# Nanobody designs against 6-carboxy-5,6,7,8-tetrahydropterin synthase

Target, a bacterial 6-carboxy-5,6,7,8-tetrahydropterin synthase: MYKLNVESEFSAAHFLPDYSGACKRVHGHNWKIRLTVGAKKVDESGMAMDLADVRELLETCLEPLDHQILNEVAPFDQMTPTSENMARYIYEWIKKELPAHARMVQVEVFESNKFSVVYTEE

Starting nanobody, 117 residues: EVQLVESGGGLVQTGGSLRLSCTASGSLSDFLFMGWYRQVPGTQYELVAGITSSGNTLYEDSVKGRFTISRDNAKNTLYLQMNSLKPEDTGMYYCAGWDVVIEEDSWGQGTQVTVSS

Predicted structure:
């Protein structure tokens, strides 16, 4: 199976509710997303998928989040914009748009160069 | 490093209005998020109002409908229009922003707002 990796970035702020009900503090991040998709076969040109198309798909998913306060943008107006929830959201969004011969492998969300969360079904 | 300088604080009667200004030494366009914070004596800074470079705003519940945040990128200035002021709005008000390029927060020195009964 071939695994195809693409990355994209966006900038956004978020806050995570304090479960004690204390102060709201807004944090900015330059988010990096790594998308991994899989394909079992290559086409007649020897390519499993066009990486530019896969990256464009990822960028389309991320565009509504860019330069926003995530807590004010769907779906994060209904769920906390944690790295975990972002990873799952992006994963499920991309999954719906993949061609039939491709499959999801994982989404990795980097809050910074030091911290990331990976979501996968398996 | 961009410096932020607040102005427009002062003494005002209950029901009055003030307009706070925050002028940046550089470009406001580098700030993804900017906000006005109020320091509660002996405690942490609390966000009063915030705004993104895209124009999305966020307000503390106690100031909704009374305060309006805005930014003017051409003048490199962030504003807070404060109407229907109450004694509980008294405090030190700070301008702050998160710079997307250097990935750091910048804070001003603060301006005092005092609301008398």
């Amino acid at each position: 199976m071939y695994k195809l990796n693409v990355e994209s970035e966006f900038s956004a702020a978020h806050f995570l509710p304090d479960y004690s009900g204390a102060c709201k503090r807004v944090h900015g991040h330059n988010w990096k997303i790594r998308l991994t998709v899989g394909a079992k076969k290559v086409d007649e040109s020897g390519m499993a998928m066009d990486l530019a198309d896969v990256r464009e798909l990822l960028e389309t998913c991320l565009e509504p989040l860019d330069h926003q306060i995530l807590n004010e943008v769907a779906p994060f107006d209904q769920m906390t914009p944690t790295s975990e929830n972002m990873a799952r959201y992006i994963y499920e969004w991309i999954k719906k748009e993949l061609p039939a011969h491709a499959r999801m492998v994982q989404v990795e969300v980097f809050e910074s160069n030091k911290f990331s969360v990976v979501y996968t079904e398996e | 490093e961009v410096q932020l300088v607040e102005s427009g604080g002062g003494l005002v009667q209950t029901g009055g209005s003030l307009r706070l200004s925050c002028t940046a030494s550089g470009s406001l366009s580098d700030f993804l998020f900017m906000g006005w914070y109020r320091q509660v004596p002996g405690t942490q800074y609390e966000l009063v109002a915030g705004i993104t470079s895209s124009g999305n705003t966020l307000y503390e519940d106690s100031v909704k409908g009374r305060f309006t945040i805005s930014r003017d990128n051409a003048k490199n200035t962030l504003y807070l229009q404060m109407n229907s002021l109450k004694p509980e709005d008294t405090g030190m008000y700070y301008c702050a922003g998160w710079d997307v390029v250097i990935e750091e927060d910048s804070w001003g020195q603060g301006t005092q707002v005092t609301v008398s009964s």

The target site comprised the strand segments Ser11–Ala13 and His27–Asn30, helical Lys24, and loop residues Phe15, Arg25, Val26, His67–Ile69, Glu72 and Val73. Numbering is sequential along each chain, with no antibody scheme. All structures and outcomes came from a prediction model and may not reflect real binding.

Each design added mutations to the template, the best nanobody up to that point, and was compared with it.

## 1. F33G/N56D

The first design, F33G/N56D, was predicted to hurt binding badly, and no reliable pose emerged. Phe33 in CDR1 had rested against target Ala13, Val26 and Ile69, while Asn56 in CDR2 had hydrogen-bonded to target Gln68. Losing the ring or adding a charge could each have been responsible.

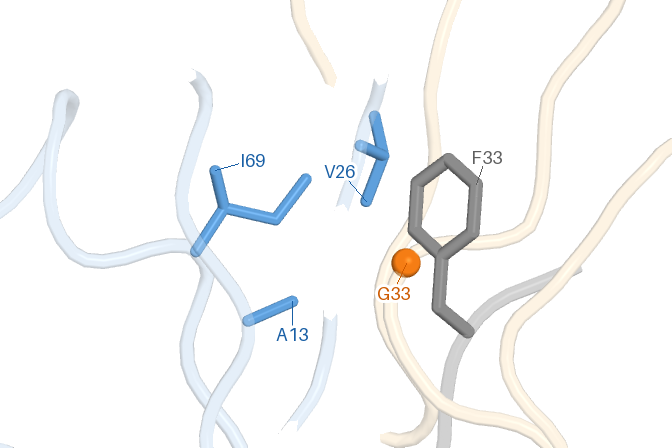
F33G near Ala13, Val26 and Ile69, with the old side chain gray, the new residue orange and target residues blue. Here and below, any dashes link polar atoms that lie close in one sampled model; the discussion ignores those that don't recur across predictions.

## 2. T52S

T52S, compared with the template, was predicted to enhance affinity. Serine kept threonine's packing against target Gln68 and Ile69 and added a hydrogen bond to the His67 backbone. Binder Tyr37 also gained a hydrogen bond to the target's Val26 backbone, and binder Ser54 one to Gln68. Dropping a methyl group probably let CDR2 settle more closely. This design became the template.

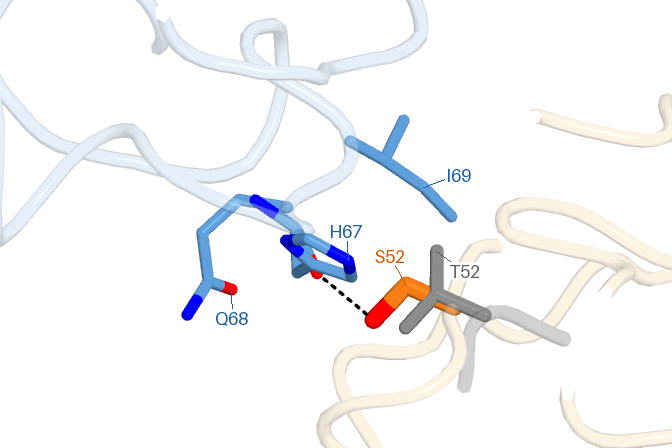
T52S beside target His67, Gln68 and Ile69.

## 3. S53G

With S53G installed, the nanobody was expected to be a far inferior binder. Both residues only grazed target His67, so direct contacts explained little. Binder Gln44 and Asn56 lost packing against target Cys23 and Ile69, respectively, perhaps because glycine loosened CDR2.

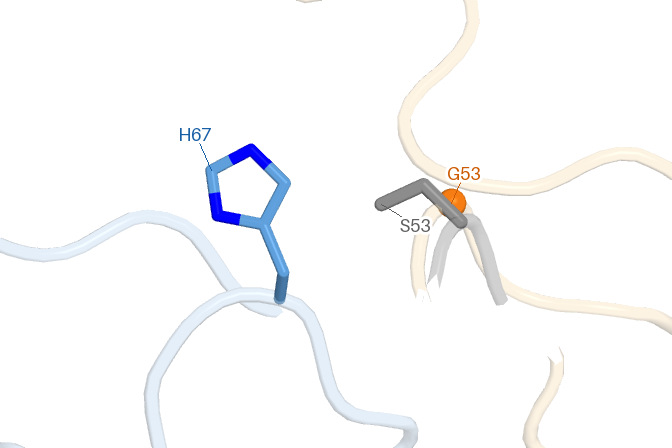
S53G near target His67.

## 4. L32R

When L32R was applied, modelled binding weakened sharply and the pose became uncertain. Leu32 in CDR1 had nestled against target Ser11, Ala12, Ala13 and His67. A long, charged arginine was probably a poor match for this compact, largely uncharged patch.

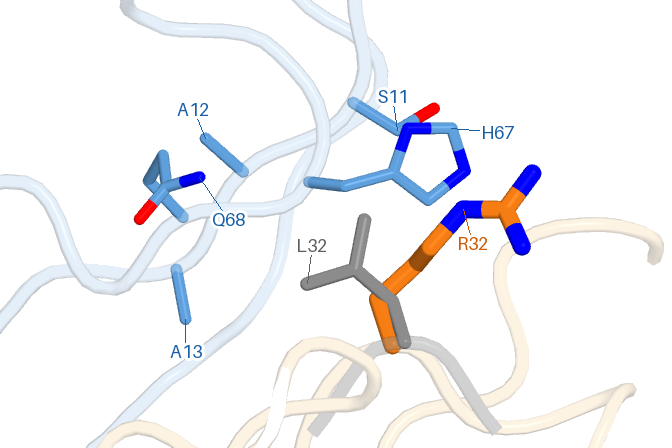
L32R with target Ser11–Ala13, His67 and Gln68.

## 5. S54G/L58V

For S54G/L58V, predicted affinity was higher than the template's. Ser54 had hydrogen-bonded to target Gln68 and the His67 backbone, whereas Gly54 paired with His67 backbone to backbone. Val58 kept leucine's contacts with target Phe15 and Ile69 but not Glu72, and binder Asn56 regained its bond to Gln68. Smaller residues may have seated CDR2 better, though neither mutation was tested alone. Both were carried forward.

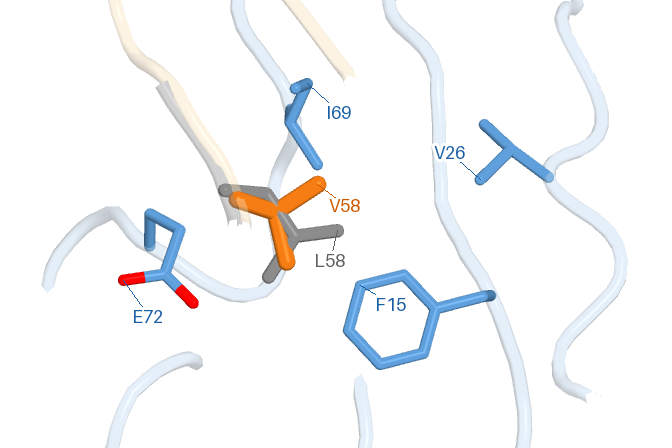
L58V with target Phe15, Val26, Ile69 and Glu72.

## 6. S52V/S53R

Next came S52V/S53R, which was predicted to hurt binding severely. Val52 still touched target Gln68 and Ile69 but had no hydroxyl for the His67 backbone. Arg53 made its own hydrogen bond to His67, yet the pose shifted, breaking binder Gly54's backbone bond and some CDR1 packing. The new bond apparently could not offset that displacement.

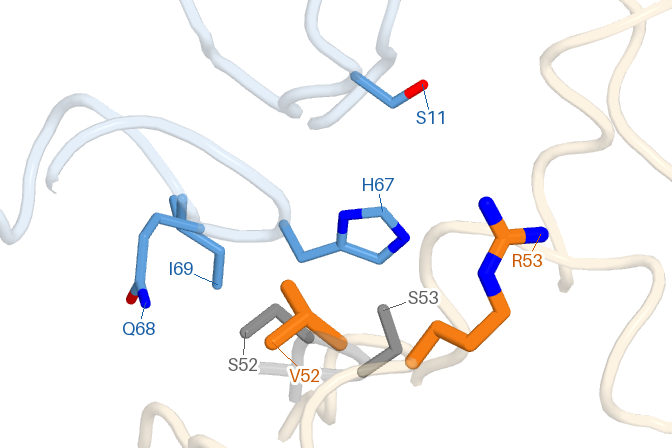
S52V/S53R with target Ser11 and His67–Ile69.

## 7. G54M/N56S

Relative to the template, G54M/N56S was predicted to reduce affinity greatly. Met54 leaned on target His67 without glycine's backbone bond. Asn56 had hydrogen-bonded to target Gln68 and the Ile69 backbone, but the shorter serine hardly reached either. Binder Ser52 also lost its bond to His67, suggesting that CDR2's polar network had unravelled.

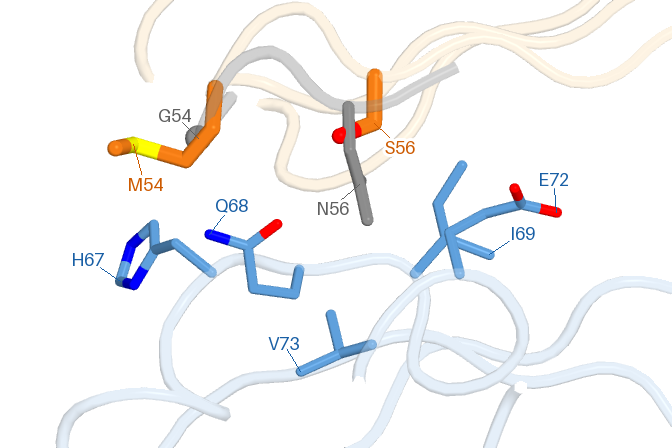
G54M/N56S with target His67–Ile69, Glu72 and Val73.

## 8. W98F/D105E

With W98F/D105E in CDR3, the model expected a roughly equivalent binder. Trp98 had covered target Gly28 and His29 and hydrogen-bonded to the Gly28 backbone, while Phe98 only packed against His27 and Gly28. Binder Val100 and Glu103 lost their bonds to target Asn30. Unlike aspartate, which had no steady partner, Glu105 formed a salt bridge with target Arg25, possibly balancing these losses. The template was retained.

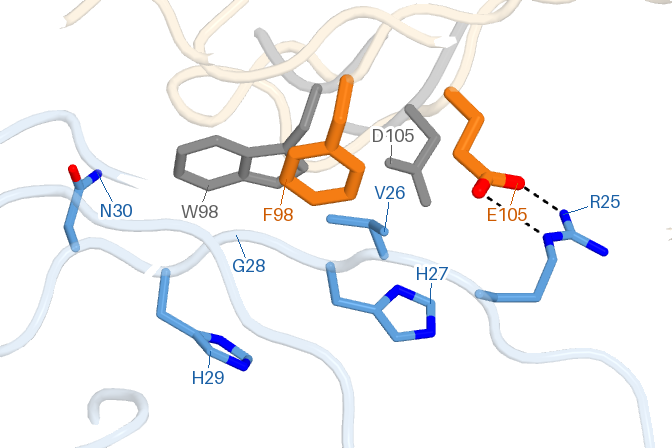
W98F/D105E along target Arg25–Asn30.

## 9. I51F/D105M

Applying I51F/D105M weakened predicted binding substantially. Phe51 in CDR2, like isoleucine, only brushed target Ile69. The uncharged Met105 scarcely reached target Val26 and could form no salt bridge. Packing was also lost at target Ala13, His29 and Asn30, but the contacts did not show which mutation was responsible.

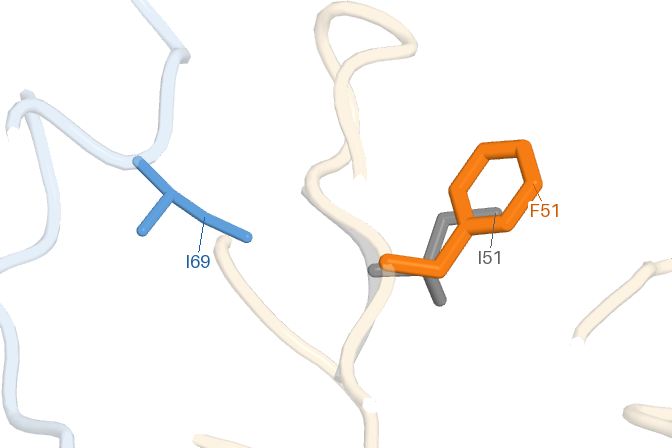
I51F near target Ile69.

## 10. S52K/T57I

Variant S52K/T57I had far lower predicted affinity and no dependable pose. Lysine was probably too long for the space where Ser52 had met the target's His67 backbone. Thr57 had been peripheral to target Ile69 and Glu72, though a contribution from isoleucine could not be excluded.

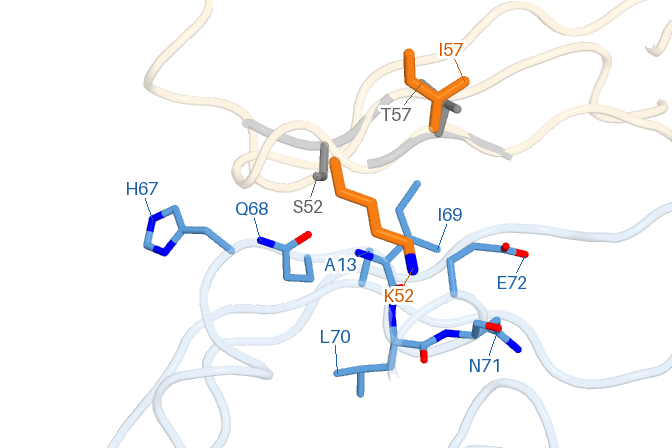
S52K/T57I laid onto the template's pose, with target Ala13 and His67–Glu72.

## 11. I51V/G54A

Turning to I51V/G54A, the prediction was that it hurt binding. Position 51 remained marginal to target Ile69. Ala54 touched target His67 without glycine's backbone bond, and binder Leu32 lost contact with target Ala13. Even a methyl group at 54 may have disturbed the backbone pairing, although it was not tested separately.

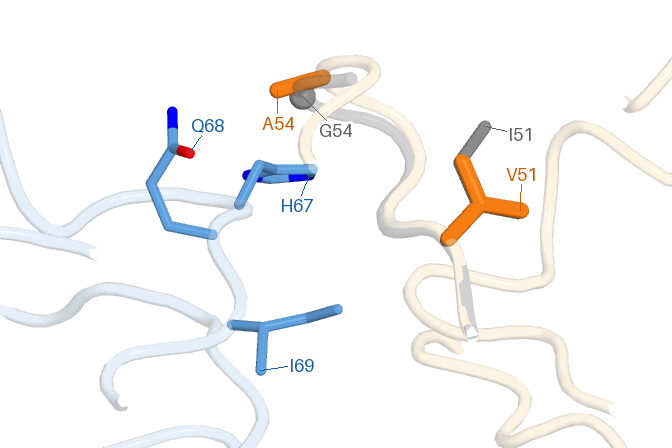
I51V/G54A near target His67–Ile69.

## 12. S52T/W98F

S52T/W98F, set against the template, was predicted to reduce affinity drastically, and the model found no convincing pose. Threonine put a methyl group back beside target His67–Ile69, while phenylalanine removed the ring NH able to bond with the target's Gly28 backbone. Two separate anchors may have been disturbed at once.

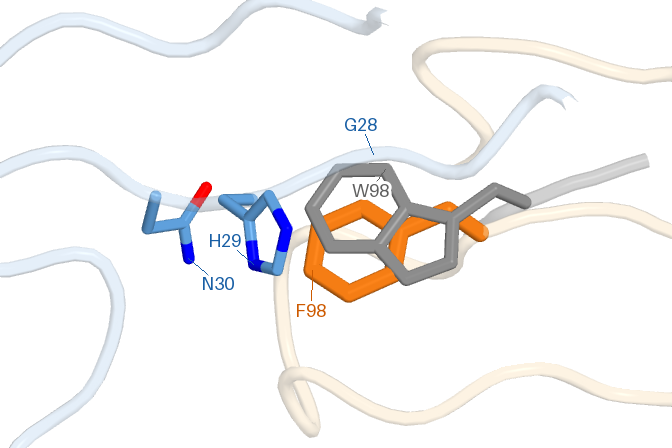
W98F beside target Gly28, His29 and Asn30.

## 13. S52K/V58K

Carrying S52K/V58K, the nanobody was expected to be a much poorer binder, with no trustworthy pose. Lys52 again replaced the small hydroxyl side chain facing target His67. Lys58 put a charge where valine had met the nonpolar target residues Phe15 and Ile69. Either mismatch could have been enough.

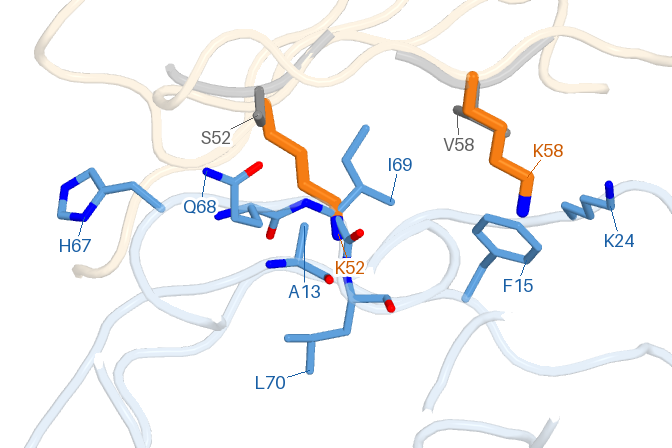
S52K/V58K laid onto the template's pose, with target Ala13, Phe15, Lys24 and His67–Leu70.

## 14. W98F

When W98F was applied alone, modelled binding weakened greatly. Phenylalanine touched only target Gly28, giving up tryptophan's hydrogen bond and its His29 contact. Design 8 differed only by also carrying D105E, which suggested that Glu105 had compensated there.

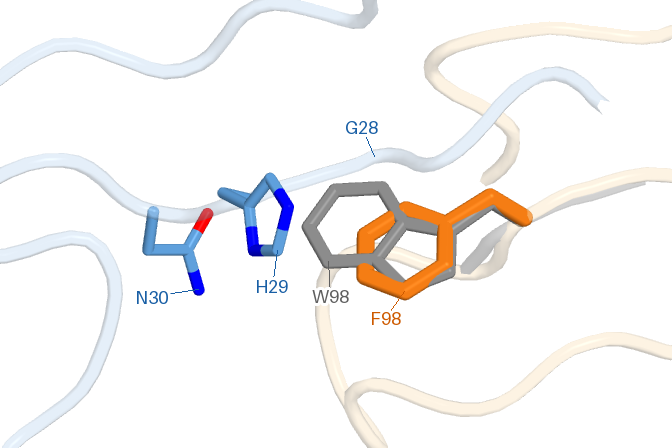
W98F with target Gly28–Asn30.

## 15. W98Y

For W98Y, predicted affinity was lower than the template's. Tyrosine kept a hydrogen bond to the target's Gly28 backbone, which may explain why it cost less than phenylalanine. However, its packing moved from His29 to His27, and binder Val100 and Glu103 lost their bonds to target Asn30.

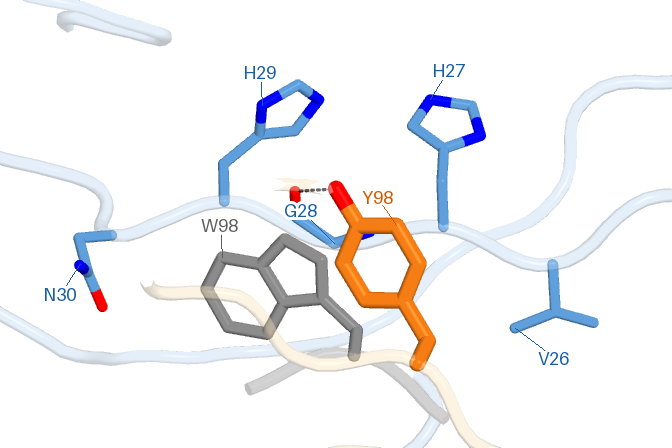
W98Y along target Val26–Asn30.

## 16. L32I

The mutation L32I was predicted to hurt binding. Isoleucine retained leucine's contacts with target Ser11, Ala12 and His67 but missed Ala13, and binder Glu103 lost packing against target Asn30. Since the two side chains are equal in size, the position of the branch probably mattered.

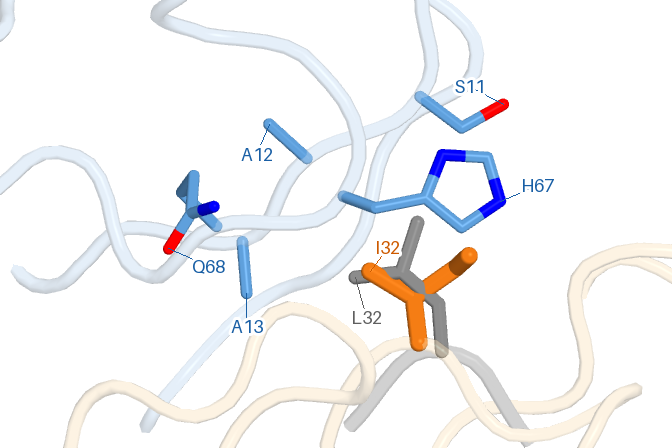
L32I with target Ser11–Ala13, His67 and Gln68.

## 17. S52T

S52T alone, compared with the template, was predicted to reduce affinity steeply. Threonine kept serine's packing and its hydrogen bond to the target's His67 backbone. The losses fell on its CDR2 neighbours: Gly54's backbone bond, Asn56's packing against target Ile69 and Val58's against target Phe15. A hydroxyl was therefore not enough, and the extra methyl seemed to displace the loop.

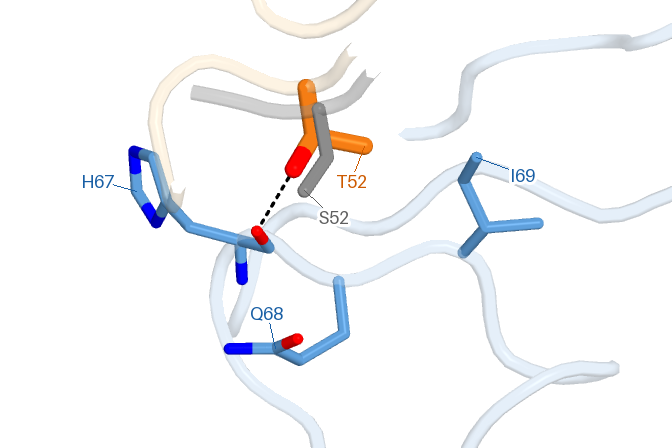
S52T beside target His67–Ile69.

## 18. V100N/D105E

With V100N/D105E installed, the model expected a superior binder. Val100 had offered only a backbone bond to target Asn30, whereas Asn100 packed against Gly28 and His29 and hydrogen-bonded to Asn30 and the His29 backbone. Glu105 again formed a salt bridge with target Arg25, which binder Trp107 now also touched. These gains apparently outweighed losses that included packing by binder Phe33 at Ala13 and Trp98 at His29. The two mutations' shares were not separated, and both were kept.

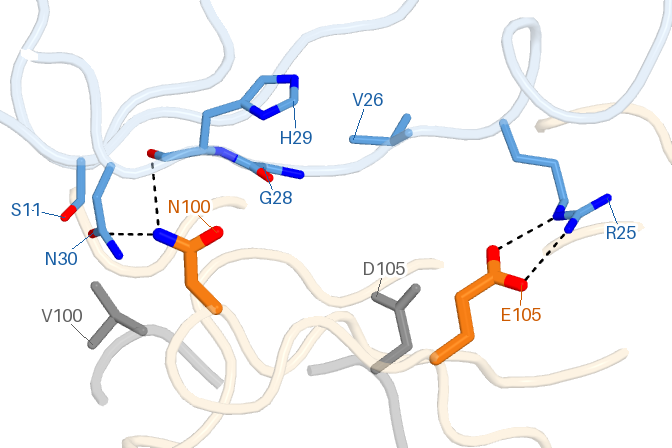
V100N/D105E with target Ser11, Arg25, Val26 and Gly28–Asn30.

## The final design and the target's preferences

The best design was T52S/S54G/L58V/V100N/D105E. It had a confidently modelled interface and was predicted to bind far better than the starting nanobody.

Final sequence: EVQLVESGGGLVQTGGSLRLSCTASGSLSDFLFMGWYRQVPGTQYELVAGISSGGNTVYEDSVKGRFTISRDNAKNTLYLQMNSLKPEDTGMYYCAGWDNVIEEESWGQGTQVTVSS

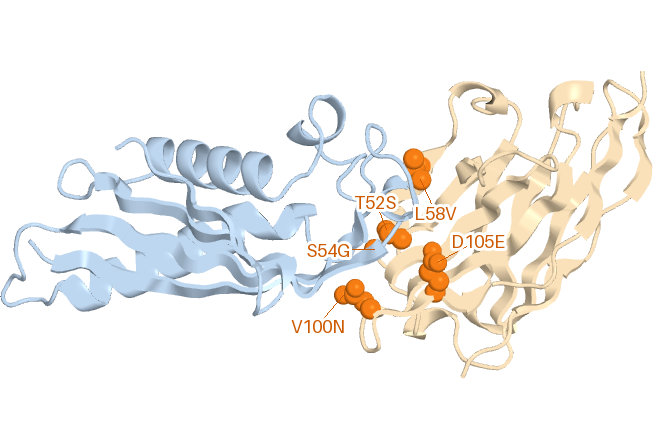
The final complex, with the target pale blue, the binder pale orange and side chains that differ from the start as orange spheres.

Against target His67–Ile69, the predictions favored a compact CDR2 rich in hydrogen bonds, with Ser52 and Gly54 meeting the His67 backbone and Asn56 reaching Gln68 and Ile69. Serine was also preferred to glycine at 53. The nonpolar contacts came from binder Leu32 at Ser11–Ala13, Phe33 at Val26 and Ile69, and Val58 at Phe15 and Ile69.

Along target Arg25–Asn30, they favored the large ring of Trp98 over Gly28, together with the pairing of a polar Asn100 at His29 and Asn30 and an acidic Glu105 long enough to reach Arg25. Framework residues Tyr37 and Trp107 also packed against that arginine.

The predictions argued against anything larger than serine at 52, a smaller ring at 98, and arginine or isoleucine at 32. Paired mutations gave less certain warnings against replacing Gly54, removing the Phe33 ring, changing Asn56 or placing a charge at 58.